Client: Which surface of the target, an Spx/MgsR family RNA polymerase-binding regulatory protein, does our antibody Fv cover?

Target: MSITLYGIHNCDTCRKARRWLDEQGINHGWHDLRKDGLDDAMVNRWLDEIGSDKLINRRGPSWRKLTDKDKDRANEGDAAVFVANPTIIKRPVLNQNGTLRVGFQADDWTTLFKR

Starting Fv: VH: DVQLQESGPSLVKPSQTLSLTCSVTGDSISSDRWSWIRKFPGNRLEYMGYVRESGSAIYNPSLKSRISITRDTSKNQYYLDLNSVTTEDTATYYCANHRQDYWGQGTLVTVSA VL: DIVLTQSPATLSVTPGNSVSLSCRASQSVAFHLHWYQQKSHESPRLLIKFTSESLSGIPSRFSGSGSGTDFTLSINSVETEDFGMYFCQQRNAKPRTFGGGTKLEIK

Predicted complex (target, then binder):
């Protein structure tokens, strides 16, 4: 069983998700998008599996600061926009045995991890 | 489990519009992305495009002027419209989710005068 | 469009023996290469996603490997239900494209 979380270390939702996994006794890997890296291949997988509609965090300042051109590129799934602007990615990204999801909700994760 | 089922005519005349329906059960179509793929005689597969959760669609550029993929979330259905067909559009048409781990059974559409 | 070339076009095998199917891309697709099986009168079935990740319910005798432009689907100890067509697909560049297929048939 392989569980990896992707996010940014000072993201509250990421901290909550990691704490929840620790409290459940679930071992997981942690990948910081800024410290540990982010490339087109990683983002293309997330766009393929999750889609730009779900992957984009549209409520944050990083999204609002993008030009209309860059917003269009992100909506159409141009990985380079995400690599250049990692904080527009909804966090955390969860990889559980090859299945990808975004965000943290304790009730959803209770079902997902069979608790 | 998700199930997909194609429906529509099996014979279409050249220059007409080919219109197909995919009916989805076991999940809401508004929460995922949904694709059309076709298989020509001779085993050549072509990815045609998909509709997103927002309702907008992304198309294979080779078809962009002729293709429309739409949906009706109240019926849990999505649709393919392919305009101005020729005999070269004869194929088995499949609906599938975007991850392509769930497929319909396929429907053969013959384009003939 | 990225062209995927599958070889051989036909592969004859006695059940119990092992085979490897090749897929070569015209340019790098990183790890974004997927494998499908299609038996007569059936829809394609996704076997392997992202080069080497098996779908739930896929027999362990199926495995994938490779990267960039060269990819392999391996079937250890082929069983009679494995005969049919095998397609590779890339999803790294738009549009998604498929290979021409390899027919696996009984020797």
């Amino acid at each position: 069983m392989s569980i990896t979380l992707y996010g940014i270390h000072n993201c509250d939702t990421c901290r909550k998700a990691r704490r929840w996994l620790d409290e459940q006794g679930i071992n997981h890997g942690w990948h910081d998008l800024r410290k540990d890296g982010l490339d087109d291949a990683m983002v293309n997988r997330w766009l393929d599996e999750i889609g730009s509609d779900k992957l984009i965090n549209r409520r944050g300042p990083s999204w609002r600061k993008l030009t209309d051109k860059d917003k269009d590129r992100a909506n159409e799934g141009d990985a380079a926009v995400f690599v250049a602007n990692p904080t527009i990615i909804k966090r955390p990204v969860l990889n559980q045995n090859g299945t990808l999801r975004v965000g943290f909700q304790a009730d959803d994760w209770t079902t997902l991890f069979k608790r | 489990d998700v199930q997909l089922q194609e429906s529509g005519p099996s014979l279409v005349k050249p220059s007409q519009t080919l219109s197909l329906t995919c009916s989805v059960t076991g999940d809401s179509i508004s929460s995922d992305r949904w694709s059309w793929i076709r298989k020509f005689p001779g085993n050549r597969l072509e990815y045609m495009g998909y509709v997103r959760e927002s309702g907008s669609a992304i198309y294979n550029p080779s078809l962009k002027s002729r293709i429309s993929i739409t949906r009706d979330t109240s019926k849990n259905q999505y649709y393919l419209d392919l305009n101005s067909v020729t005999t070269e559009d004869t194929a088995t048409y499949y609906c599938a989710n975007h991850r392509q781990d769930y497929w319909g059974q396929g429907t053969l559409v013959t384009v003939s005068a | 469009d990225i062209v995927l070339t599958q070889s051989p076009a036909t592969l004859s095998v006695t059940p119990g023996n092992s085979v490897s199917l090749s897929c070569r891309a015209s340019q790098s697709v990183a790890f974004h290469l997927h494998w499908y099986q299609q038996k007569s009168h059936e829809s394609p079935r996704l076997l392997i996603k992202f080069t080497s990740e098996s779908l739930s319910g896929i027999p362990s005798r199926f495995s994938g490997s490779g990267s960039g432009t060269d990819f392999t689907l391996s079937i250890n100890s082929v069983e009679t239900e494995d005969f049919g067509m095998y397609f590779c697909q890339q999803r790294n560049a738009k549009p998604r494209t498929f290979g021409g297929g390899t027919k696996l048939e009984i020797k």

Consultant: A mostly helical patch from A41 to K54, plus loop and helix residues around N75, E76 and G98. Each chain is numbered sequentially, and binder residues carry VH or VL; unlabelled residues are the target's. All structures and binding effects here are computed predictions, not measurements.

Client: Is the VH R33->S version a better binder than the starting design, our incumbent?

Consultant: No, they are predicted to be on par. In CDR-H1, the arginine hydrogen-bonds to the backbone of L47, D48 and E49 and rests against G51. Serine makes no lasting contact, so the contacts don't explain the tie. The incumbent stays.

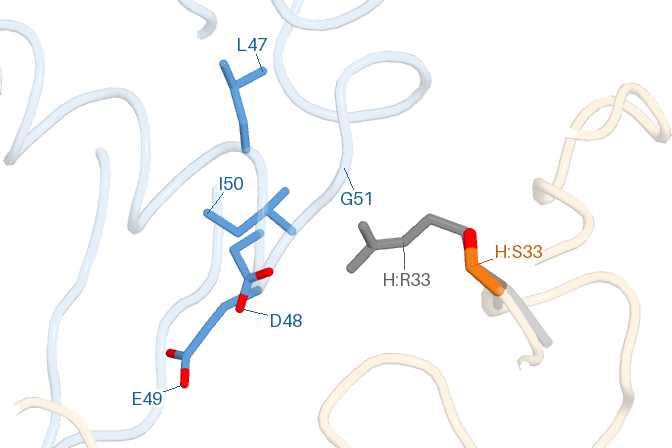
VH R33->S beside L47 to G51, with the old side chain gray, the new one orange and target residues blue. Dashes in these pictures mark polar contacts in a single prediction; the text goes by what most predictions agree on, which may be fewer bonds.

Client: Tell me whether VH S31->F + VH R52->T + VH S54->T gains or loses affinity.

Consultant: It loses a great deal of predicted affinity. In the incumbent, VH S31 makes a backbone hydrogen bond with K54, while in CDR-H2, VH R52 bonds to the N75 backbone and VH S54 to D53. Threonine may be too short to replace arginine, but the variant has no reliable pose to confirm that.

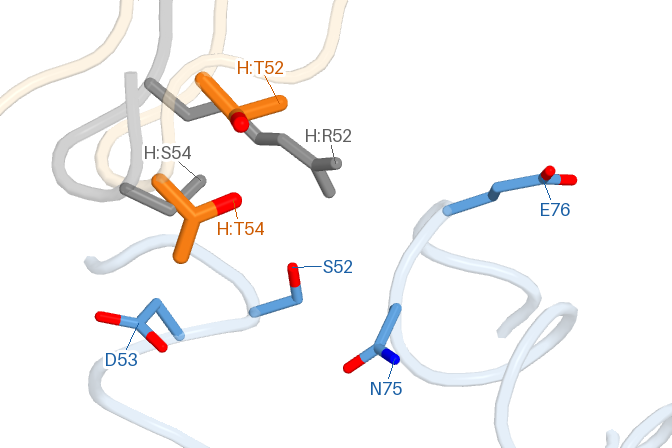
VH R52->T + VH S54->T near S52, D53, N75 and E76.

Client: If we make VH D32->G + VH R99->S + VL H32->K, do we lose affinity?

Consultant: Yes, predicted affinity falls sharply, and no dependable complex emerges. VH D32 has no steady contact to lose, but VH R99 in CDR-H3 bonds to the E49 backbone, and VL H32 in CDR-L1 bonds to the A41 backbone and lies against N44 and R45. Lysine there might be repelled by R45, though the edits can't be separated.

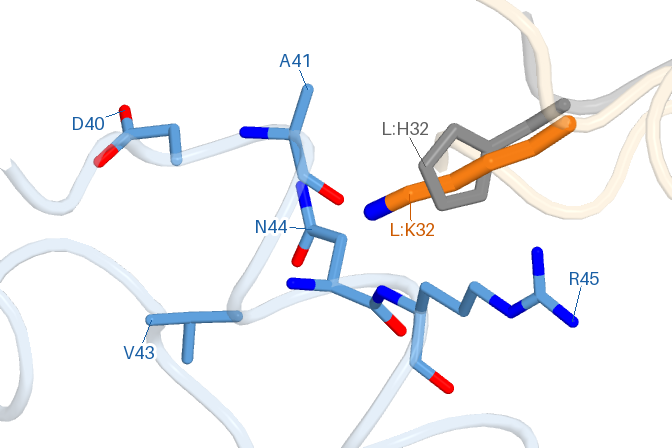
VL H32->K overlaid on the incumbent's pose, near A41, N44 and R45.

Client: Is VH R99->G + VL H32->Q + VL E53->A a poorer binder than the incumbent?

Consultant: Yes, far poorer in the prediction, with its placement uncertain. The contacts of VH R99 and VL H32 are again at stake, and alanine in CDR-L2 cannot form the salt bridge that VL E53 makes with R45. Any of these could matter.

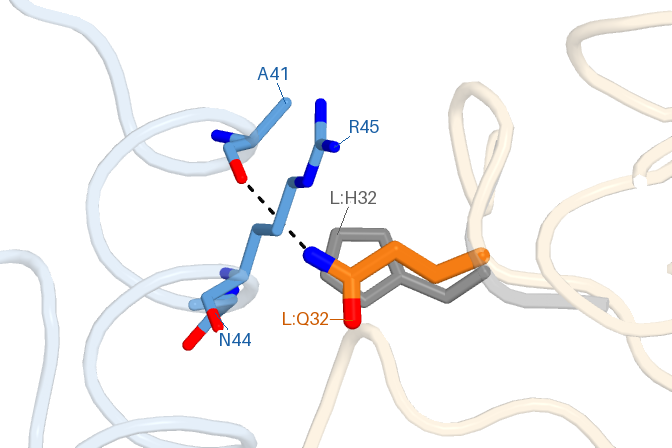
VL H32->Q beside A41, N44 and R45.

Client: Is VH R33->K + VH R99->I + VL F50->N stronger or weaker?

Consultant: Much weaker, as modelled, and without a trustworthy pose. Both arginines that bond to the E49 backbone are replaced, along with the CDR-L2 ring lying over R45 and E49. Asparagine offers less packing surface and isoleucine has no side-chain donor, so the losses may add up.

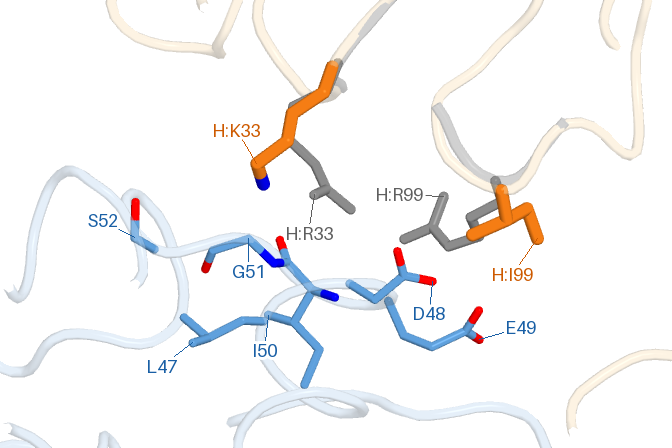
VH R33->K + VH R99->I overlaid on the incumbent's pose, near L47 to S52.

Client: Does VH R52->K + VL R91->S make a better binder?

Consultant: No, it is predicted to be poorer. Lysine keeps the contacts with D53 and N75, adding a salt bridge to D53 and a hydrogen bond to S52. In CDR-L3, however, VL R91 packs against D48 and pairs with its charge, whereas serine only hydrogen-bonds to it. That looks the likelier cost.

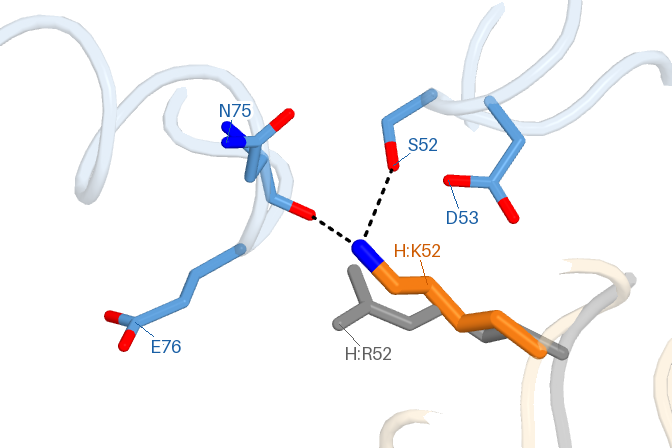
VH R52->K among S52, D53, N75 and E76.

Client: Does VH E53->A + VH I58->W gain or lose affinity?

Consultant: It is expected to lose heavily. VH E53 in CDR-H2 lies against D53 and K54, salt-bridging K54 but facing a like charge in D53; VH I58 only grazes E76. Alanine may give up too much packing, or tryptophan may crowd the edge. With no convincing pose, both remain guesses.

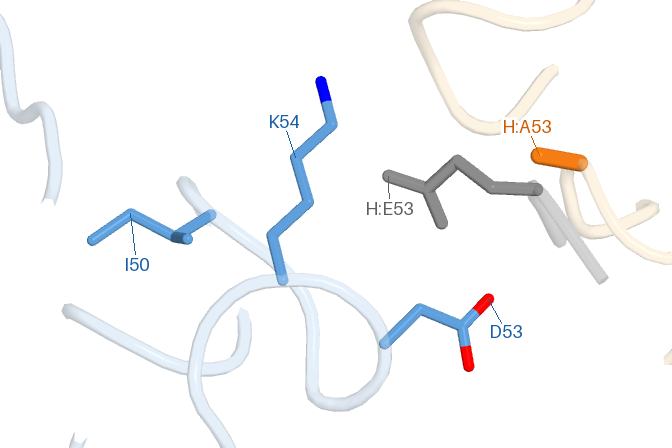
VH E53->A near I50, D53 and K54.

Client: With VH D101->T + VL F50->Y, do we lose affinity?

Consultant: No, the predicted gain is large, and this becomes the incumbent. Tyrosine keeps the ring against R45 and E49, and its hydroxyl allows hydrogen bonds to D48 and E49. Nearby, VH R99 gains a salt bridge to E49 as VL K49 loses one. VH position 101, in CDR-H3, has no steady contact either way, so tyrosine is the plausible cause, though an indirect effect of threonine remains possible.

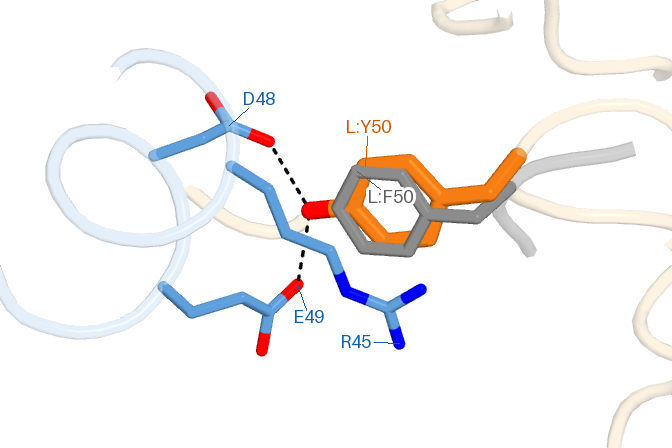
VL F50->Y against R45, D48 and E49.

Client: Is VL H32->L poorer than this incumbent?

Consultant: No, it is predicted to bind better, and we carry it forward. Leucine gives up the hydrogen bond to the A41 backbone but still packs against A41, N44 and R45, while VL Y50 now also packs against D48. I infer that a snug nonpolar fit against the helix is worth more than that bond.

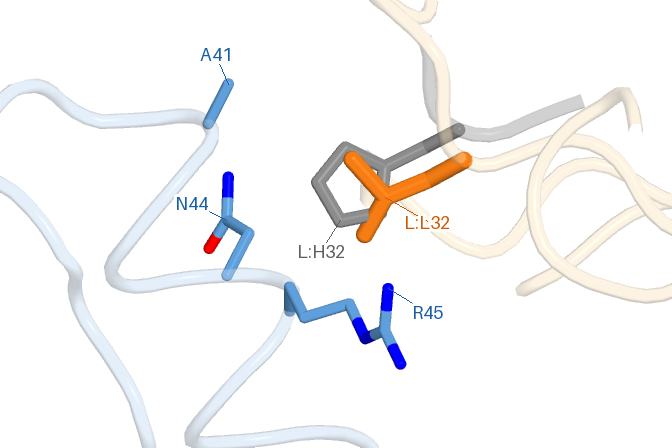
VL H32->L against A41, N44 and R45.

Client: Is VH R33->V + VL L32->V stronger or weaker?

Consultant: Far weaker, by prediction. The VH valine loses the arginine's backbone bonds and its contact with G51. The VL valine, shorter than leucine, just brushes A41 and no longer reaches N44 or R45. Since serine at VH position 33 is tolerated in the starting design, I suspect the lost VL packing, although valine may behave differently from serine.

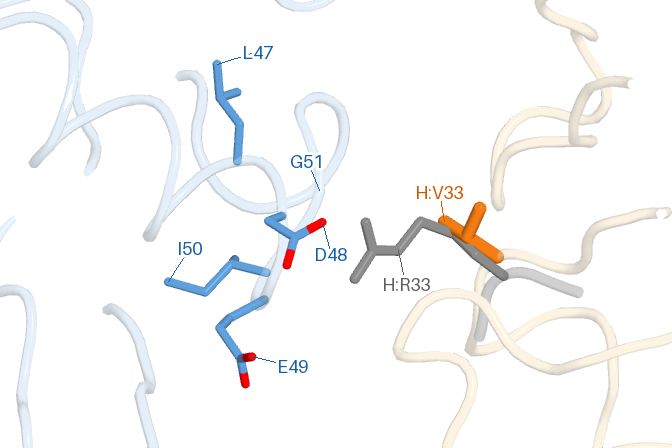
VH R33->V beside L47 to G51.

Client: Is VL K49->R + VL R91->K + VL R96->F a better binder?

Consultant: No, the prediction puts them level, so the incumbent stays. At framework position VL 49, arginine trades a bond to the G98 backbone for a salt bridge with E49. In CDR-L3, phenylalanine drops VL R96's salt bridge to D48, but lysine at VL 91 preserves both packing and charge pairing there. Gains and losses may cancel.

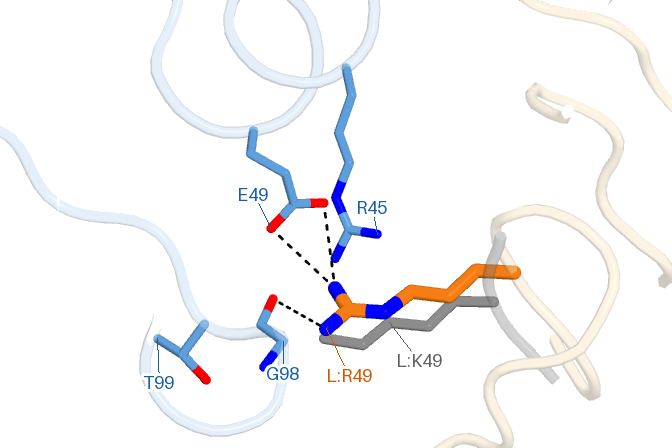
VL K49->R near R45, E49, G98 and T99.

Client: Tell me whether VH R52->L + VL K49->Q gains or loses affinity.

Consultant: Modelled affinity drops a long way. Leucine cannot make the arginine's hydrogen bonds to S52 and N75, and hardly meets D53. Glutamine loses the G98 bond, and some CDR-H1 hydrogen bonds disappear too. Removing two positive charges probably suits this largely acidic patch poorly.

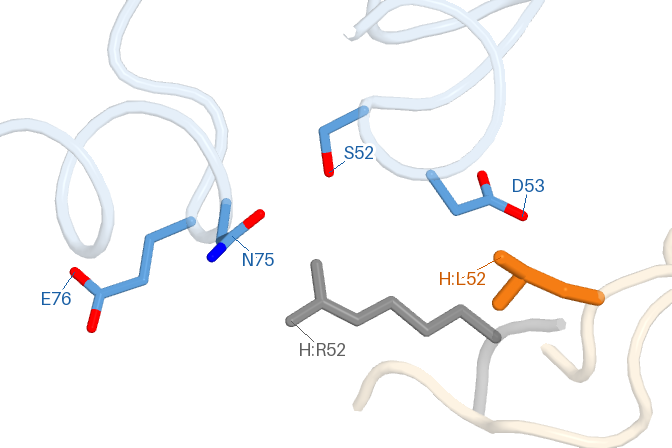
VH R52->L near S52, D53, N75 and E76.

Client: If we make VH R33->K + VL F31->E, does affinity fall?

Consultant: Yes, it is predicted to fall. Lysine swaps the arginine's contacts for a bond to the I50 backbone and a salt bridge with D53, while VH R52 loses its bonds to S52 and N75. In CDR-L1, glutamate loses the ring's packing on A41 and R45 and forms no steady pair with R45. Either edit could be responsible.

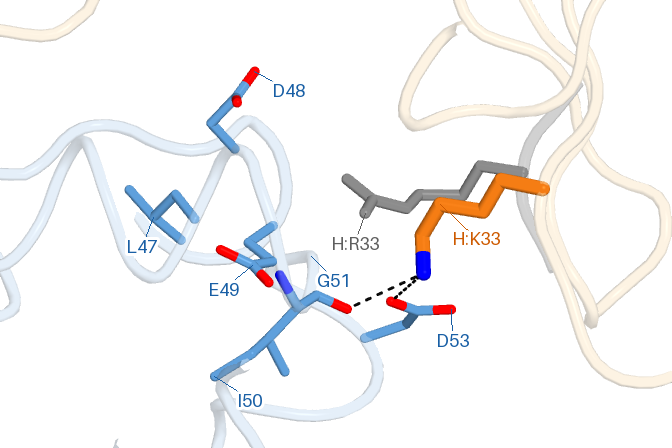
VH R33->K near L47 to G51 and D53.

Client: Is VH E53->Y + VH S56->K + VH I58->P a poorer binder?

Consultant: No, it is computed to be better, and becomes the incumbent. Tyrosine gives up the K54 salt bridge and a backbone hydrogen bond with D53, but still packs against both and removes the like charge beside D53. That may be a good trade, even with some CDR-H1 contacts lost. The other two CDR-H2 positions make no steady contact before or after, yet could contribute through charge or loop shape.

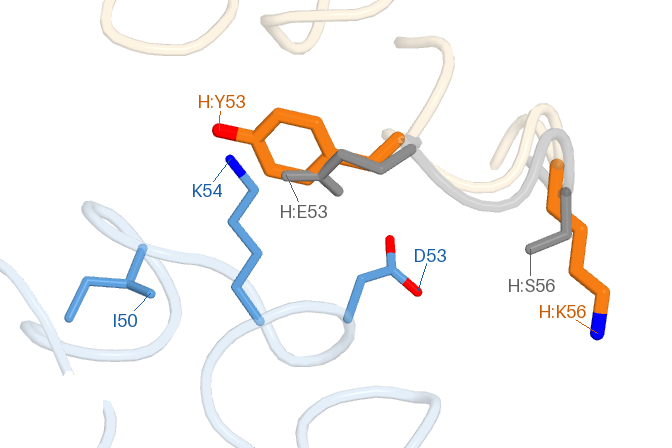
VH E53->Y + VH S56->K near I50, D53 and K54.

Client: Is VH S54->D + VL Y50->K stronger or weaker?

Consultant: Much weaker in the prediction, with no credible pose. VH S54 lightly touches D53, which could repel an aspartate. VL Y50 packs against R45 and D48 and hydrogen-bonds to D48; lysine removes that ring and may bring positive charge close to R45. The incumbent stays.

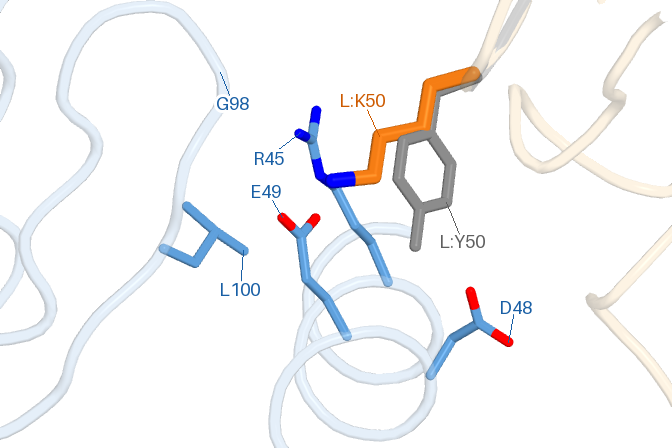
VL Y50->K overlaid on the incumbent's pose, near R45, D48, E49 and G98.

Client: Which design is best overall?

Consultant: The one carrying VH E53->Y + VH S56->K + VH I58->P + VH D101->T + VL H32->L + VL F50->Y. It is predicted to bind far better than the start, with a confidently modelled interface.

Final Fv: VH: DVQLQESGPSLVKPSQTLSLTCSVTGDSISSDRWSWIRKFPGNRLEYMGYVRYSGKAPYNPSLKSRISITRDTSKNQYYLDLNSVTTEDTATYYCANHRQTYWGQGTLVTVSA VL: DIVLTQSPATLSVTPGNSVSLSCRASQSVAFLLHWYQQKSHESPRLLIKYTSESLSGIPSRFSGSGSGTDFTLSINSVETEDFGMYFCQQRNAKPRTFGGGTKLEIK

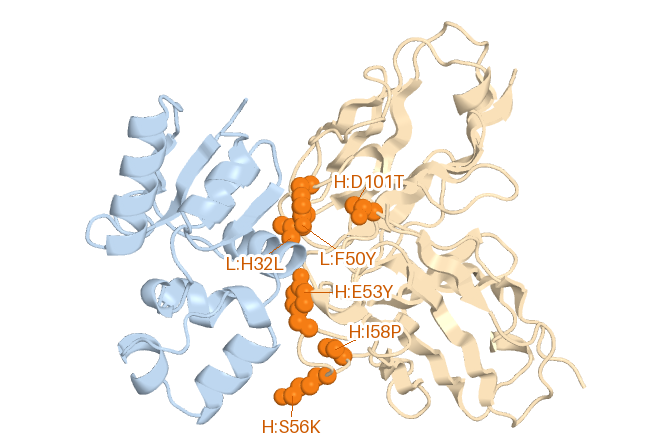
The final complex, with the target pale blue, the binder pale orange and side chains that differ from the start as orange spheres.

Client: What does this target want from a binder?

Consultant: The predictions favor packing along the A41 to E49 helix, surrounded by complementary charges. That means phenylalanine at VL 31, leucine at VL 32, and tyrosine at VL 50, where it both packs and hydrogen-bonds to D48. They favor long positive side chains at VL 91 for D48 and VH 52 for D53, and tyrosine at VH 53 across D53 and K54. The best design also retains VH R99 and VL K49 by E49, and VL E53 by R45. VH R33 and VL R96 appear more replaceable than their contacts suggest.

Avoid shrinking the side chains that cover the helix, stripping positive charges from around the acidic residues, or placing like charges beside R45 or D53. Most of these preferences come from combined edits; the leucine at VL 32 is the only predicted gain isolated on its own.